Residue replacements in a minibinder against a Sporosarcina STAS domain protein

The target is a STAS domain-containing protein from Sporosarcina.

Target sequence: MAGIEILDNGILIVTLRGELDNHQANQIRTHISTSIFTGQVRAIIWNLEGLGFMDSAGIGLILGRMRDLVPSNGETLILNPTPTMEKIFNFSGLGSTIRHCTVDKAIGEIGGVLHEQ

Starting binder sequence: SLEEILEELKKMRQDVLDEIFAVEDLLAAGDGEIEETLIEIQKTLINILMIVGELIEEVEKAMQ

Modelled complex:
């Protein structure tokens, strides 16, 4: 089950739990892509702590939305992936976005970066 | 040489990533007619990425 929350400062928190199938990934993809395109979202925190399995559509979802943020210098953090998921993200070049911390700590980290602009 | 093999593998990894991004663009466009095919292609591309990544690790280990 996925939870999506947008904060007043443009940080989007996506919480993924259990298993993410292709249908759920597609629905999330469209919503998030539209929010980035309209300027509502400037950073995304992917909270994976409760996620035991992610198929290829979930990986593509995260990769694509990170790329969507590049033109606006938007930030991506990936929180608490399983070791298997972490390996996939490392091979994709996303290792520097991985954190093992709470959502609140991640919000604080991104808040500092956004203010420096 | 191992160095040449490593460079070719890194190029392959980037090519696979570029294709994953291309498939993701098509999925974001929301064409339901080809959605299942795109998902299967993406699954295969992710598997290839993992294989290439593991090969890069093996070559880097051998160069140590």
């Amino acid at each position: 089950m996925a939870g999506i929350e947008i904060l007043d400062n443009g940080i989007l928190i996506v919480t993924l739990r259990g298993e993410l199938d292709n249908h759920q990934a597609n629905q999330i993809r469209t919503h998030i892509s539209t929010s980035i395109f309209t300027g509502q979202v400037r950073a995304i925190i992917w909270n994976l702590e409760g996620l035991g399995f992610m198929d290829s559509a979930g990986i593509g979802l995260i990769l694509g939305r990170m790329r969507d943020l590049v033109p606006s210098n938007g930030e991506t953090l990936i929180l608490n992936p399983t070791p298997t998921m972490e390996k996939i993200f490392n091979f994709s070049g996303l290792g520097s976005t991985i954190r093992h911390c709470t959502v609140d700590k991640a919000i604080g980290e991104i808040g500092g970066v956004l203010h420096e602009q | 040489s191992l160095e040449e093999i490593l460079e070719e593998l890194k190029k392959m990894r980037q090519d696979v990533l570029d294709e994953i991004f291309a498939v993701e663009d098509l999925l974001a466009a929301g064409d339901g007619e080809i959605e299942e095919t795109l998902i299967e292609i993406q699954k295969t591309l992710i598997n290839i990425l993992m294989i290439v990544g593991e090969l890069i690790e093996e070559v880097e280990k051998a160069m140590q």

All structures and binding changes here are computed predictions, not measurements.

The first mutant combines the binder replacements Ile20→Met and Leu49→Glu, and is computed to be strongly unfavorable. Ile20 only grazes target Leu63, while Leu49 rests against target Phe91. The mutant has no reliable predicted placement, so its contacts are unknown, but a charge beside that nonpolar ring may be costly.

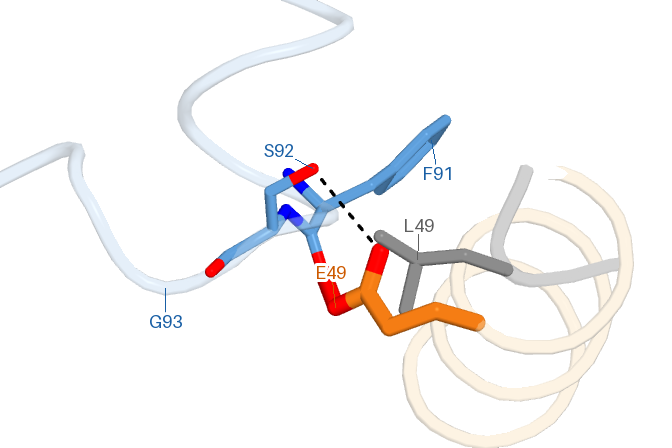
Leu49→Glu near target Phe91, Ser92 and Gly93, with the old side chain gray, the new one orange and target residues blue. Throughout, dashed lines are the polar contacts of just the one model drawn; the text goes by what most predictions agree on, which may be fewer bonds.

Phe21→Asp with Leu49→Asn is expected to hurt. Phe21, on the binder's first helix, lies against target Leu63 and Arg67. The new complex is uncertain, though both replacements trade hydrophobic surface for small polar groups, which probably pack less well.

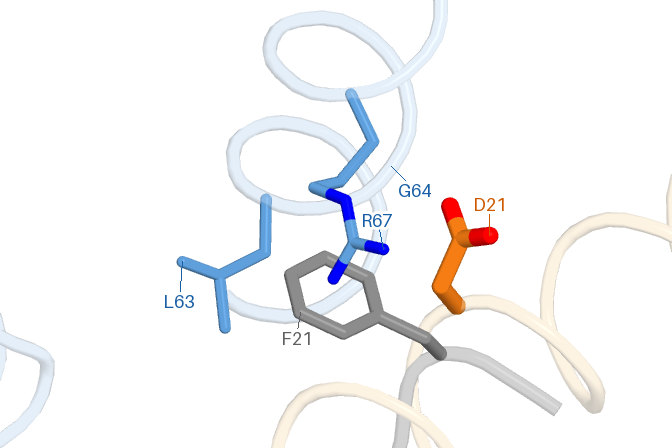
Phe21→Asp beside target Leu63, Gly64 and Arg67.

Arg13→Tyr with Asp25→Tyr is computed to be about neutral. Where Arg13 hardly reaches target Phe91, Tyr13 packs against it and hydrogen bonds to target Ser92 and the Ile88 backbone. Tyr25, however, gives up a salt bridge to target Arg67, and some contacts with target Ser56 disappear. Gains and losses may cancel, and the starting design remains the parent sequence.

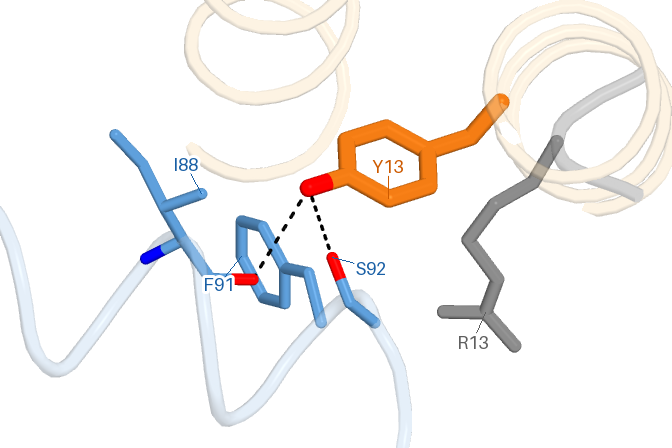
Arg13→Tyr with target Ile88, Phe91 and Ser92.

Leu49→Tyr and Glu54→Phe together are expected to hurt badly. Both original residues touch target Phe91 from the second helix, and Glu54 pairs with target Lys87. No dependable pose emerges; the added rings may crowd this patch, and phenylalanine cannot form the salt bridge.

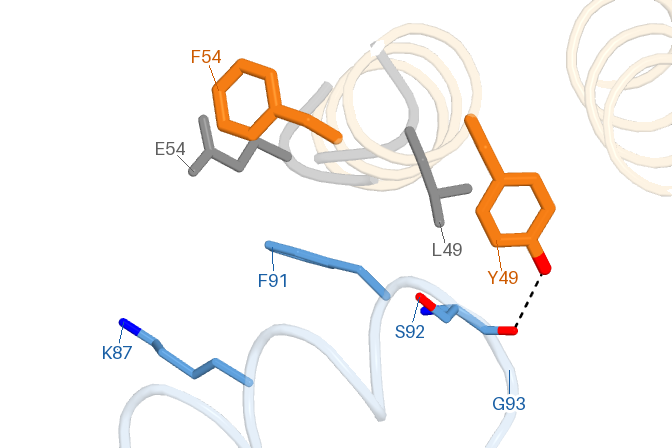
Leu49→Tyr and Glu54→Phe near target Lys87, Phe91 and Ser92.

Pairing Phe21→Lys with Asp25→Ser is computed to be unfavorable. The binding geometry is unresolved, but a positive charge replaces the ring beside target Arg67 just as that arginine loses its acidic partner, so repulsion is plausible.

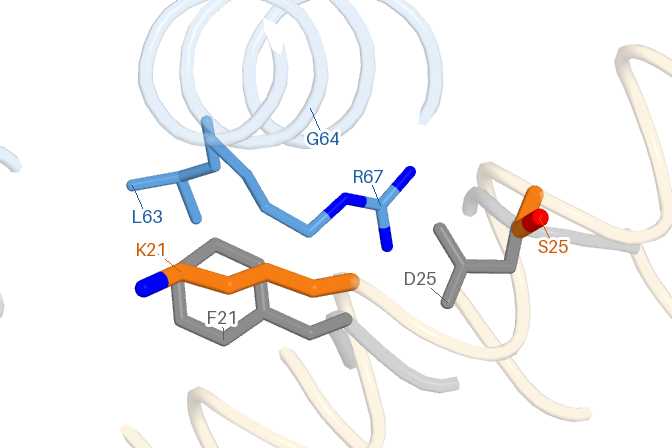
Phe21→Lys and Asp25→Ser beside target Leu63, Gly64 and Arg67.

Ile39→Tyr with Ile46→Val is expected to help. Ile39 packs only against target Asn22, whereas Tyr39 also covers target Asn26 and Ala57 and hydrogen bonds to Asn26 and Arg29. A ring tipped with a hydroxyl seems well suited to this polar surface. Val46 keeps contact with target Ser56 and Ile59 and adds Ile88, so either replacement may contribute. Both enter the parent sequence.

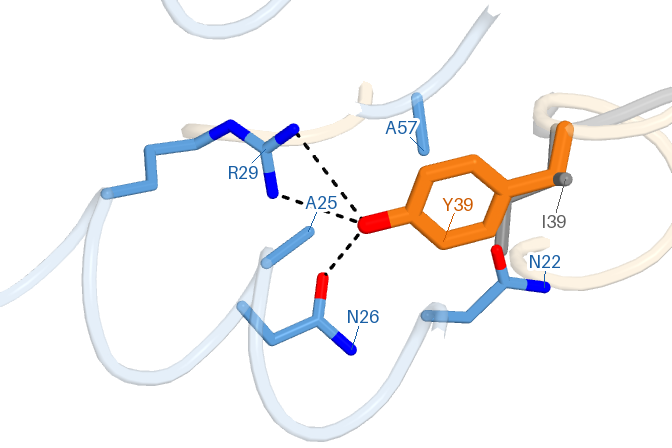
Ile39→Tyr among target Asn22, Asn26, Arg29 and Ala57.

Little change is expected from Arg13→Leu with Glu57→Tyr. Leu13 settles against target Phe91, but Tyr57 loses the contact Glu57 makes with the same ring. This looks like an even exchange, and neither replacement is kept.

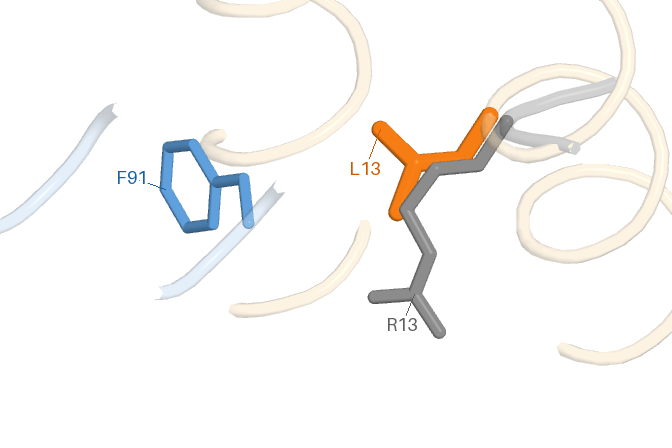
Arg13→Leu beside target Phe91.

The mutant carrying Ala28→Glu, Met50→Ile and Glu54→Gln is computed to be favorable. Ala28 scarcely meets target Arg29, while the longer Glu28 reaches target Ser33 and Phe37 and forms a salt bridge with Arg65, although it sits near the like-charged Asp68. Ile50 stays on target Ile88 and Phe91, and Gln54 on Phe91, but both let go of target Lys87. Elsewhere, binder Leu17 and Ile20 close onto target Leu63. The Lys87 salt bridge thus appears dispensable, though credit cannot go to any single replacement. All three are carried forward.

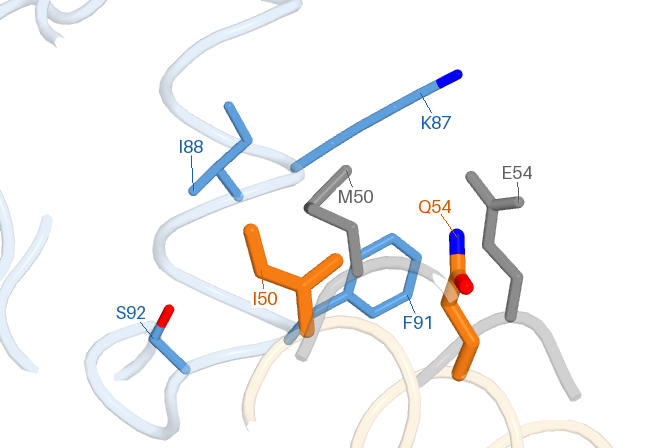
Met50→Ile and Glu54→Gln near target Lys87, Ile88 and Phe91.

Gln42→Asn with Gln54→Val is computed to be highly unfavorable. Gln42 only skims target Ser56, Ala57 and Gly60, whereas Asn42 packs against Ser56 and hydrogen bonds to it. Val54 still touches target Phe91. These contacts do not explain the result, a reminder that added hydrogen bonds need not improve predicted binding.

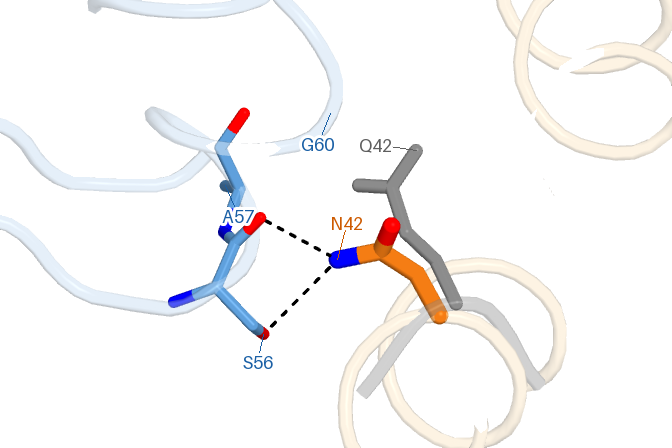
Gln42→Asn facing target Ser56, Ala57 and Gly60.

Glu24→Ala plus Glu35→Gln is expected to hurt severely. In the parent sequence, Glu24 forms salt bridges with target Arg29 and Arg65, lies over Gly60 and Gly64, and hydrogen bonds to the Leu61 backbone. Glu35 hydrogen bonds to target Asn26. The mutant cannot be placed with confidence, but Ala24 is the likelier cause, since alanine has no polar side chain while glutamine can still hydrogen bond.

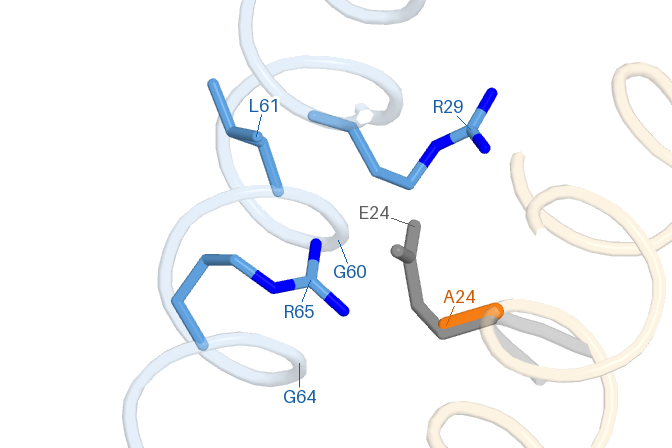
Glu24→Ala among target Arg29, Gly60, Leu61, Gly64 and Arg65.

Together, Glu28→Asp, Glu35→Tyr and Lys43→Gln are computed to be strongly unfavorable. Asp28 keeps the salt bridge to target Arg65 but loses Phe37. Tyr35 leans on target Asn26 without the former hydrogen bond, and binder Tyr39 loses its bond to the target Asn22 backbone. New hydrogen bonds from Asp28 to target Ser33 and from the Gln43 backbone to target Ser56 apparently do not compensate.

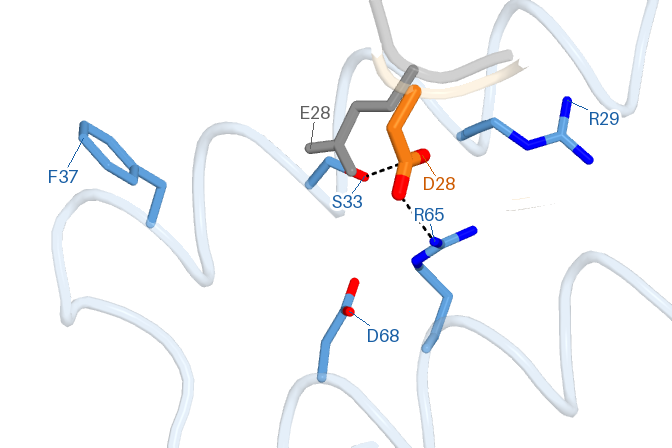
Glu28→Asp with target Arg29, Ser33, Phe37, Arg65 and Asp68.

Combining Ile20→Leu, Phe21→Leu and Tyr39→Met is expected to hurt greatly. Leu20 draws back from target Leu63, while Leu21 retains the same partners as Phe21. Met39 touches only target Asn22 and makes none of tyrosine's hydrogen bonds. That loss is a plausible cause, though binder Glu24 also loses its bond to the target Leu61 backbone.

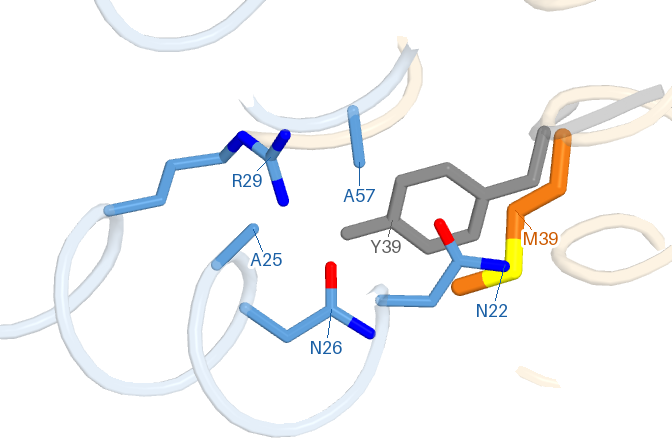
Tyr39→Met near target Asn22, Asn26, Arg29 and Ala57.

The mutant with Leu27→Met, Gln42→Asp and Ile50→Met is computed to be very unfavorable. Met27 stays against target Arg29, and Met50 keeps target Ile88 but loses Phe91. Asp42 gains a salt bridge to Arg29, while binder Tyr39 loses its hydrogen bonds, including the one to that arginine. The new pairing may disrupt a more useful network.

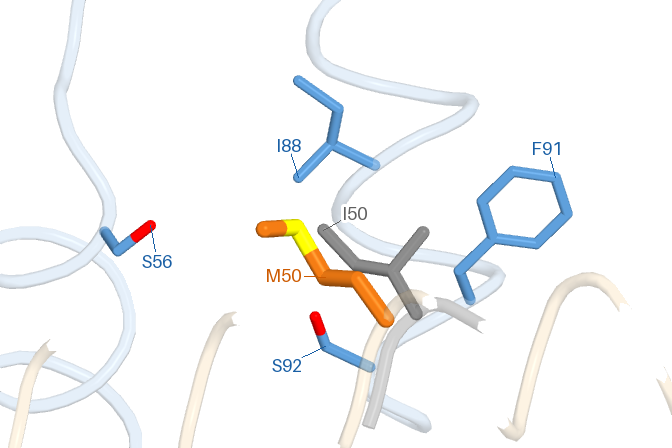
Ile50→Met with target Ser56, Ile88, Phe91 and Ser92.

Phe21→Leu with Tyr39→Val is expected to hurt a great deal. Leu21 again contacts target Leu63 and Arg67, but the short, nonpolar Val39 reaches only target Asn22. The lost contacts point to tyrosine's importance, although both mutants that remove it also carry Leu21, which may share the blame.

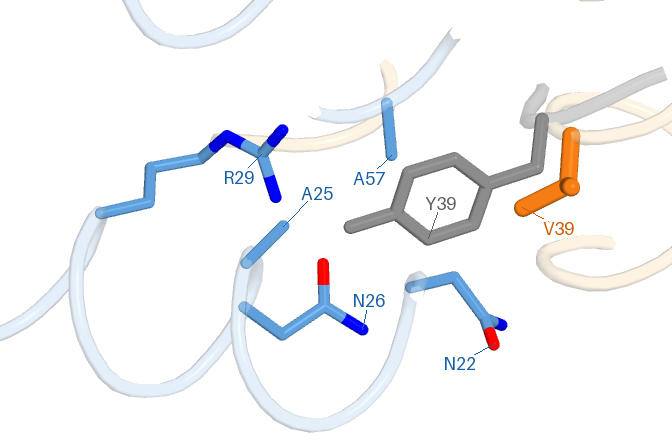
Tyr39→Val beside target Asn22, Asn26, Arg29 and Ala57.

Gly32→Pro with Gln42→Glu is computed to be favorable. Position 32, in the loop between the binder's helices, makes no lasting target contact before or after, and Glu42 brushes target Ser56, Ala57 and Gly60 much as Gln42 does. The contacts leave the gain unexplained; proline might stiffen the loop, or glutamate might complement the target's arginines. Both join the parent sequence.

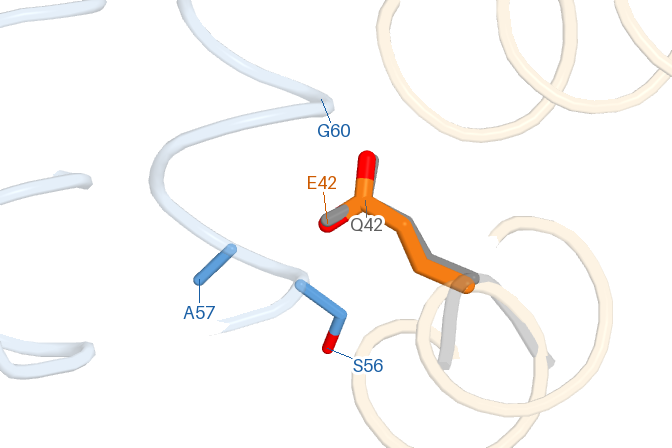
Gln42→Glu facing target Ser56, Ala57 and Gly60.

Phe21→Tyr with Glu24→Asp is expected to hurt. Tyr21 preserves the packing against target Leu63 and Arg67. Asp24 still pairs with target Arg29 and Arg65, but loses Gly60, Gly64 and the Leu61 backbone, and sits near the negative Asp68. This suggests that length matters at position 24 as well as charge.

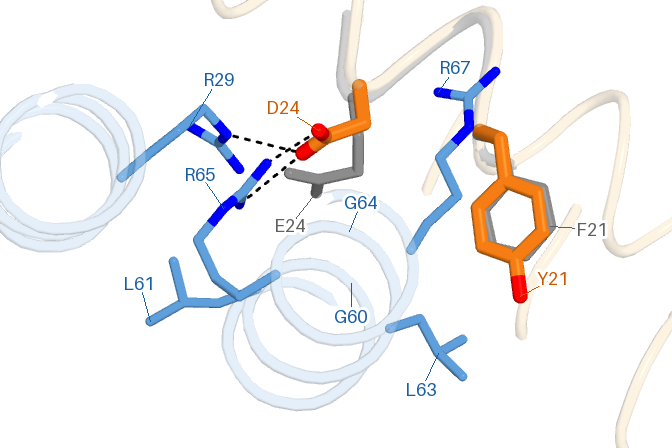
Glu24→Asp and Phe21→Tyr among target Arg29, Leu61, Leu63, Arg65 and Arg67.

The best design overall carries Ala28→Glu, Gly32→Pro, Ile39→Tyr, Gln42→Glu, Ile46→Val, Met50→Ile and Glu54→Gln. Its interface is confidently modelled, and it is predicted to bind far better than the starting design.

Final binder sequence: SLEEILEELKKMRQDVLDEIFAVEDLLEAGDPEIEETLYEIEKTLVNILIIVGQLIEEVEKAMQ

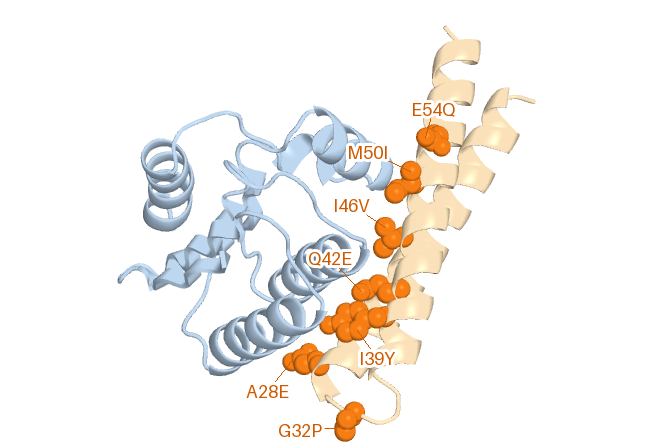
The final complex, with the target pale blue, the binder pale orange and side chains that differ from the start as orange spheres.

Against this target, the predictions favor a binder with glutamate at 24, long enough to lie over target Gly60 and Gly64 while pairing with Arg29 and Arg65, and tyrosine at 39, bonding to target Asn22, Asn26 and Arg29. Binder Glu28 and Glu35 add polar contacts with target Ser33 and Asn26. The favored nonpolar contacts come from binder Leu17, Ile20 and Phe21 around target Leu63, and from aliphatic side chains at 46, 49 and 50 along target Ile59, Ile88, Phe91 and Ser92, with binder Gln54 alongside. Binder Pro32 and Glu42 are favored as a pair.

Because the replacements come in groups, what to avoid is an inference. The predictions argue against charges at 21, polar or bulky residues at 49, shorter side chains at 24 and 42, and anything that strips Tyr39 of its hydrogen bonds.